Substitutions in a nanobody against a Caballeronia acyl-CoA dehydrogenase

The target, acyl-CoA dehydrogenase from Caballeronia, possibly a single domain of it: MFERLVRVNAASDESQEVLTARKVAAIVATLTTDITGFSKFDHRVLPRNFADKLVGYMHGFSLTICAAWRITEPGVPRAATRIAASFVLPHVEAHYLDQIVNEIGSCAEFSAGREAGLADGNRYVATGRRGTALIEMLMDRTGAAVAPFETDRGLSGQVSQEA

The starting nanobody, numbered sequentially along its chain: QVQLQESGGGSVQAGGSLTLSCAASGYTSRIFAMGWFRQAPGKENEGVAAILVHAGFTTYADSVKGRFTISRDNAKDTVYLRMNSLKPEDTAIYYCASEVFIPGRLRFKDYWGQGTQVTVSS

Every structure and binding effect described here is computed, and none is measured.

Q: Is the mutant carrying F32L and S98D predicted to be a stronger binder?

A: No, a weaker one. In the parent sequence, CDR1's Phe32 rests against the target's Val8, Lys23, Ile27 and Trp69, while CDR3's Ser98 only grazes target Phe2. The mutant cannot be placed reliably on the target. Losing an aromatic ring or putting a charge near a hydrophobic residue could each be responsible. Both substitutions are dropped.

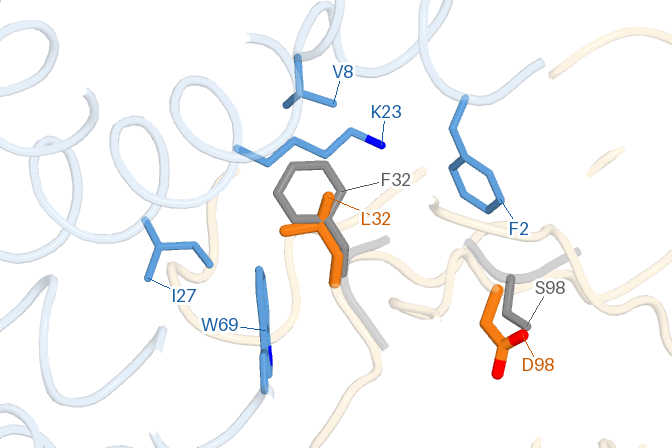
F32L and S98D with target Phe2, Val8, Lys23, Ile27 and Trp69, showing old side chains in gray, new ones in orange and target residues in blue. Each close-up shows one of several predicted models, with close polar atoms joined by dashes; the text goes by what most predictions agree on, which may be fewer bonds.

Q: Is complex formation favored or disfavored by L52F with S98P?

A: Disfavored, by prediction. Leu52 in CDR2 lies against target Val6, and Ser98 hardly meets the target. With both replaced, no dependable binding arrangement emerges. Phenylalanine may crowd the space beside Val6, or proline may distort the base of CDR3; this pair cannot tell us which. The parent sequence stands.

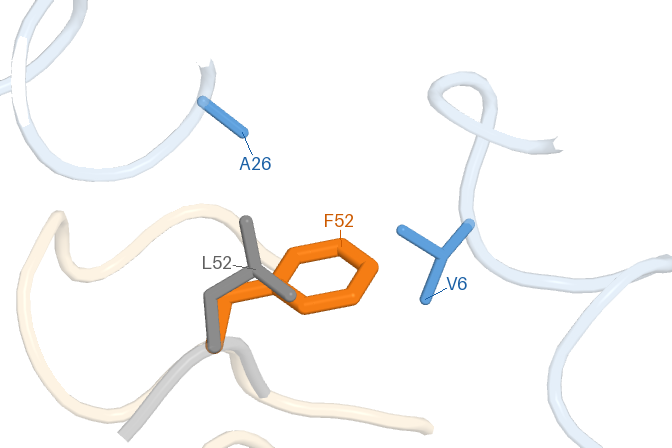
L52F near target Val6 and Ala26, with the mutant overlaid on the parent's pose.

Q: Can you tell me whether A55I affects how the nanobody binds?

A: It seems to: predicted binding improves. Ala55 in CDR2 touches target Thr30, and isoleucine keeps that contact while reaching Ala26, a turn away on the same helix. The longer hydrophobic side chain probably covers surface that a methyl group leaves open. A55I enters the parent sequence.

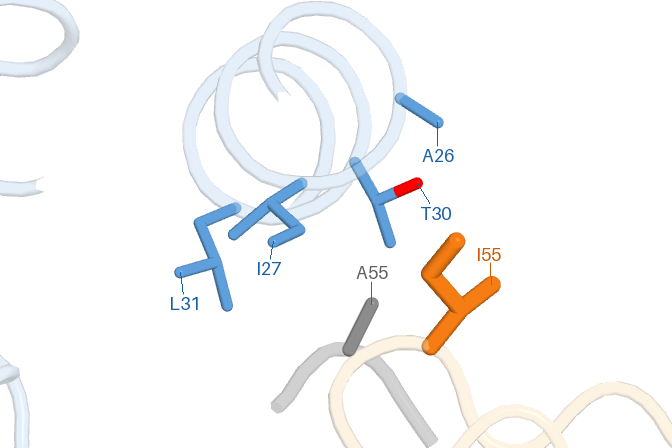
A55I beside target Ala26, Ile27, Thr30 and Leu31.

Q: Is I55A together with L106G a neutral change as far as binding goes?

A: No, it is predicted to be detrimental, and the mutant's position on the target becomes uncertain. I55A undoes the gain we just saw at target Ala26. L106G removes a CDR3 side chain that lies across target Gln16, Glu17, Thr20, Ile71, Glu73 and Val76. Glycine may add to the harm by leaving a gap and loosening the loop, but it is not tested alone. Neither is kept.

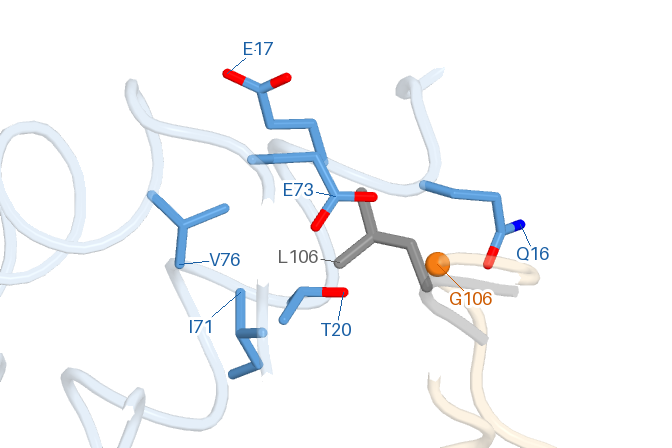
L106G with target Gln16, Glu17, Thr20, Ile71, Glu73 and Val76.

Q: Does D110S make a stronger binder?

A: No, the prediction is a far weaker one. Asp110 in CDR3 merely brushes target Phe2, yet the serine mutant has no convincing modelled fit. The contacts do not explain so large an effect. Perhaps the carboxylate helps hold CDR3 in shape. Asp110 stays.

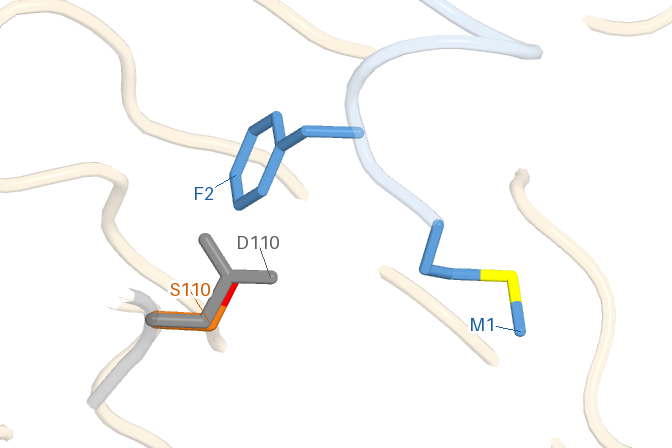
D110S near target Met1 and Phe2.

Q: Do S29V and L106N together favor or disfavor the complex?

A: They favor it in the calculation. In CDR1, Val29 keeps the backbone hydrogen bond that Ser29 makes to target Trp69 and adds contact with Ala68. In CDR3, Asn106 gives up leucine's broad packing, stays against target Glu73, and hydrogen-bonds to both it and Thr72. An amide plausibly suits that polar loop. The nanobody also shifts, bringing its Arg107 against target Gln16. We cannot divide the credit, and both substitutions join the parent sequence.

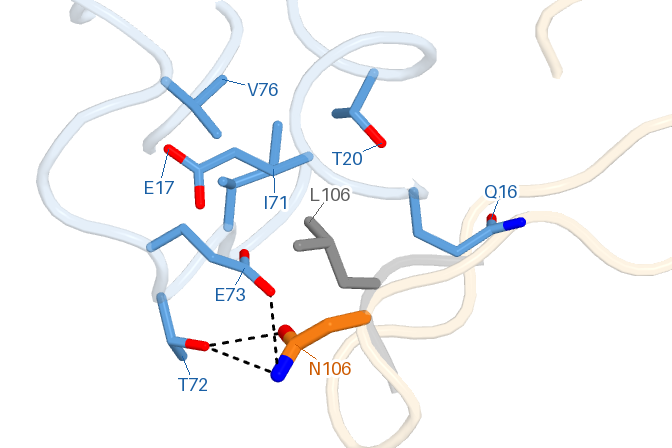
L106N with target Gln16, Glu17, Thr20, Ile71, Thr72, Glu73 and Val76.

Q: Does G35K affect how the nanobody binds the target?

A: It seems to: predicted binding improves greatly. Gly35 in CDR1 scarcely reaches target Phe2, whereas lysine lies against target Val6 and hydrogen-bonds to its backbone. Lysine may suit this helix end because it offers both a hydrocarbon stem and a hydrogen-bond donor.

The nanobody settles differently, too. Its Val29 gains target Val125, and its framework Phe37 gains Val6 and Arg7. Meanwhile its Ala33, Ala50 and Thr59 lose contact with target Phe2, Leu5 and Val6, respectively. The benefit may reflect this whole rearrangement. G35K is carried forward.

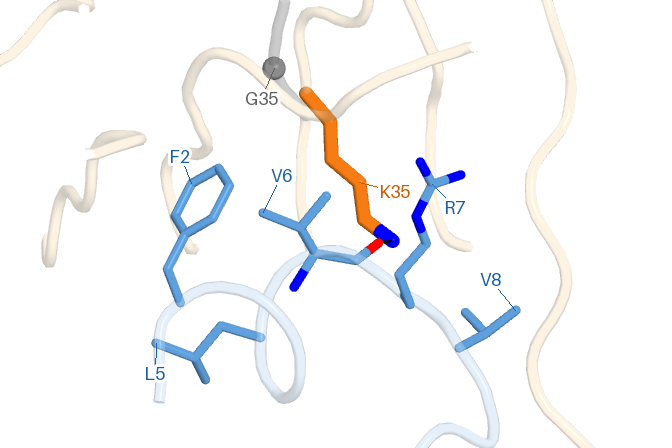
G35K with target Phe2, Leu5, Val6, Arg7 and Val8.

Q: Is F32Q neutral for binding?

A: No, it is computed to be highly detrimental. The nanobody's Phe32 now sits against target Lys23, Ile27 and Trp69, and with glutamine there the complex cannot be modelled with assurance. A flexible polar amide is probably a poor replacement for a flat ring among these largely nonpolar surfaces. Phe32 remains.

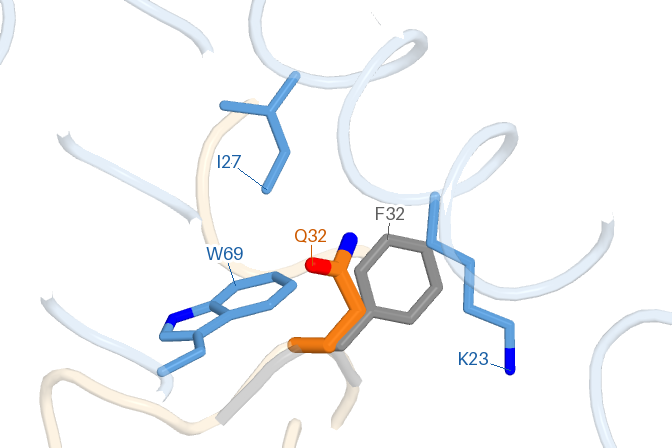
F32Q with target Lys23, Ile27 and Trp69, the mutant overlaid on the parent's pose.

Q: Is the F57V mutant a stronger binder?

A: No, it is expected to be weaker. Phe57 in CDR2 leans on target Leu5, while valine makes no lasting contact with the target. Farther away, framework Phe37 loses its contact with target Arg7, and framework Asn45 loses its hydrogen bonds to that same residue. The ring's reach may help steady the target's N-terminal stretch, so that shortening it is felt elsewhere. The parent sequence is unchanged.

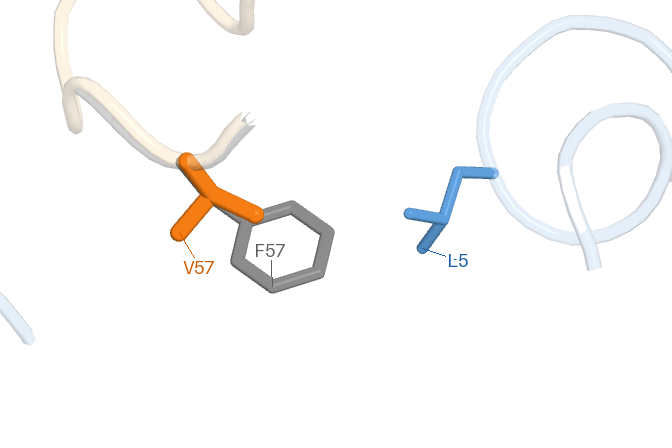
F57V beside target Leu5.

Q: Is complex formation favored or disfavored by F32L on its own?

A: Strongly disfavored, the prediction says. The parent's ring contacts with target Lys23, Ile27 and Trp69 give way to an ill-defined complex. In this parent sequence, then, leucine does harm without S98D. Since both leucine and glutamine fare badly, hydrophobicity alone seems insufficient, and the ring's size and flatness probably matter. We keep Phe32.

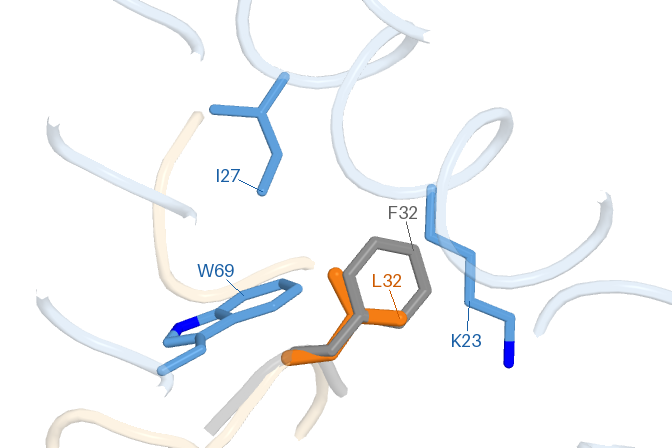
F32L with target Lys23, Ile27 and Trp69.

Q: Can you tell me whether V29W changes binding?

A: It seems to: modelled binding weakens sharply. Like valine, tryptophan touches target Val125 and keeps the backbone hydrogen bond to Trp69. But the nanobody moves. Its Leu52 picks up target Val6, while its Lys35 and Phe37 both lose that residue, including the lysine's hydrogen bond. The bulky indole probably displaces the nanobody at the expense of contacts that came with G35K. Val29 is retained.

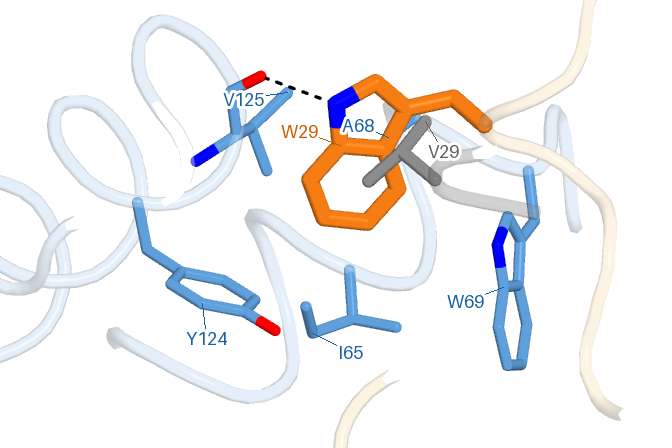
V29W with target Ile65, Ala68, Trp69, Tyr124 and Val125.

Q: Is R107Q a neutral change as far as binding goes?

A: Yes, about neutral by prediction. Arg107 in CDR3 rests on target Gln16, which glutamine only skims, and the nanobody's Tyr27 gains contact with target Ala68. Either the arginine contributes little or the new contact offsets its loss. With no clear gain, the substitution is set aside.

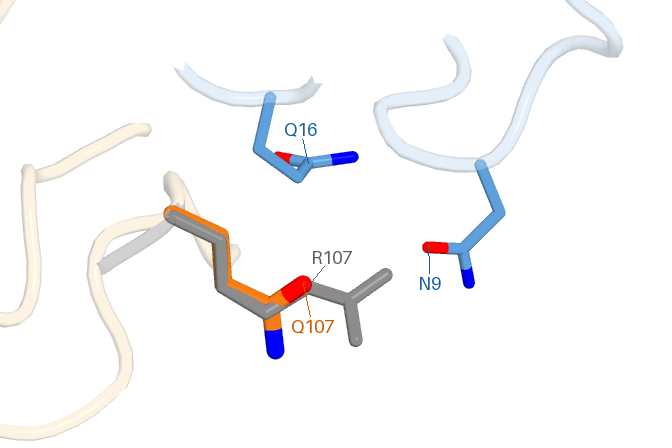
R107Q near target Asn9 and Gln16.

Q: Does K109V give a stronger binder?

A: No, it is predicted to bind about as well. At this CDR3 position, lysine and valine alike make only glancing contact with target Val8. Exchanging a charged side chain for a hydrophobic one probably matters little because neither is much engaged. Lys109 stays.

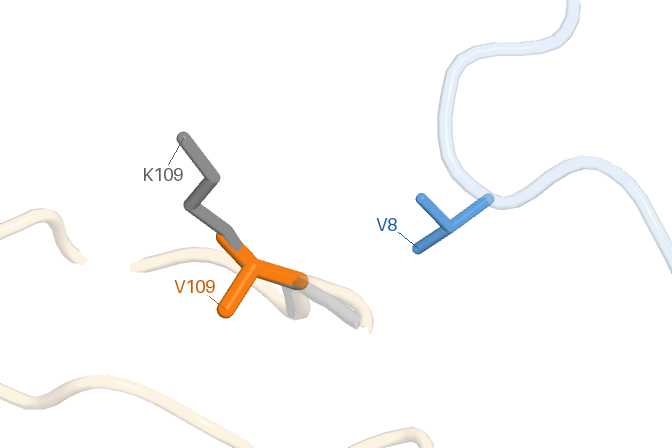
K109V beside target Val8.

Q: Does P103Q favor or disfavor the complex?

A: Neither; computed complex formation is essentially unaffected. Pro103 in CDR3 lies against target Arg70, and glutamine does the same. The contact apparently does not require proline's rigid ring. The parent sequence is kept.

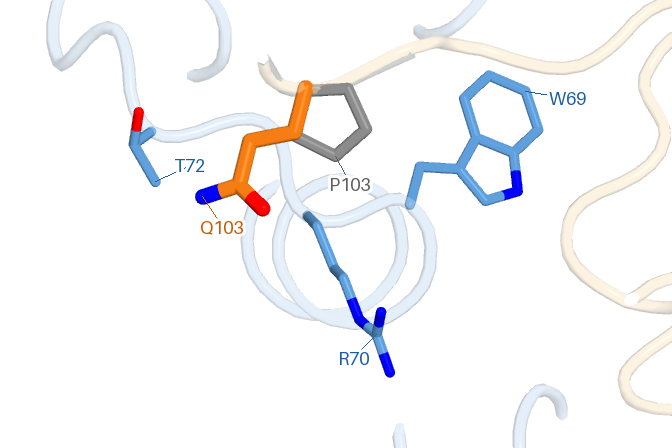
P103Q with target Trp69, Arg70 and Thr72.

Q: Does D110S affect binding in the present parent sequence?

A: It seems to: predicted binding weakens greatly. The nanobody's Asp110 now just grazes target Val6 and Val8, and serine again leaves the complex without a trustworthy arrangement. Seeing this with different target neighbors supports a role within the nanobody itself, though the contacts cannot establish one. Asp110 is retained.

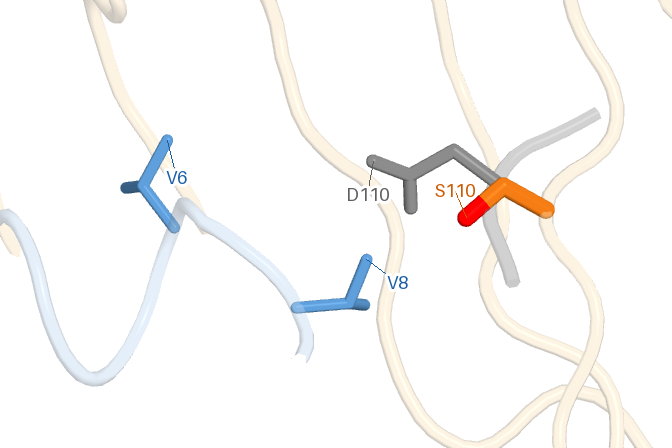
D110S near target Val6 and Val8, with the mutant overlaid on the parent's pose.

The best design overall carries S29V, G35K, A55I and L106N. It is predicted to bind far better than the starting nanobody, through a confidently modelled interface.

Its sequence: QVQLQESGGGSVQAGGSLTLSCAASGYTVRIFAMKWFRQAPGKENEGVAAILVHIGFTTYADSVKGRFTISRDNAKDTVYLRMNSLKPEDTAIYYCASEVFIPGRNRFKDYWGQGTQVTVSS

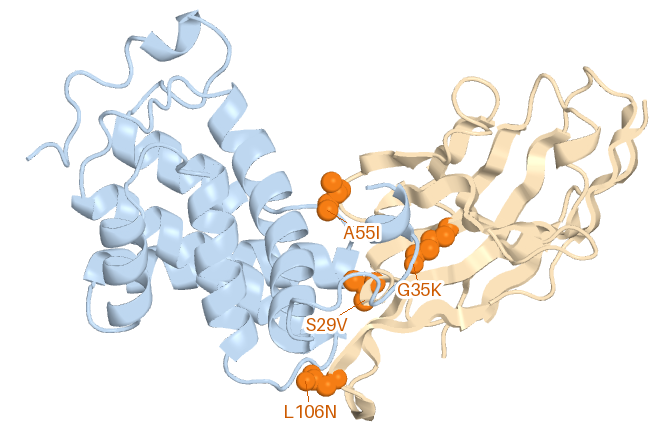
The final complex, with the target in pale blue, the nanobody in pale orange and side chains that differ from the start as orange spheres.

So what does this target want from a binder? The predictions favor an aromatic ring at nanobody position 32, against target Lys23, Ile27 and Trp69. They favor lysine at 35 to engage target Val6, a long-reaching hydrophobic side chain such as phenylalanine at 57 for Leu5, and isoleucine at 55 along Ala26, Ile27 and Thr30. A compact valine at 29, beside target Trp69 and Val125, and a hydrogen-bonding asparagine at 106, facing Glu73, are favored as a pair.

Other modelled contacts are never tested by substitution. The nanobody's Phe101 and Phe108 cover target Thr20 and Trp69, its Glu99 forms a salt bridge with Lys23, its His54 hydrogen-bonds to Tyr124, and its framework Phe37 and Asn45 hold Arg7.

The predictions argue against leucine or glutamine at 32, valine at 57, tryptophan at 29, and serine in place of Asp110, however slight that residue's contact looks. Positions 103, 107 and 109 each tolerate the substitution tried, with no predicted gain.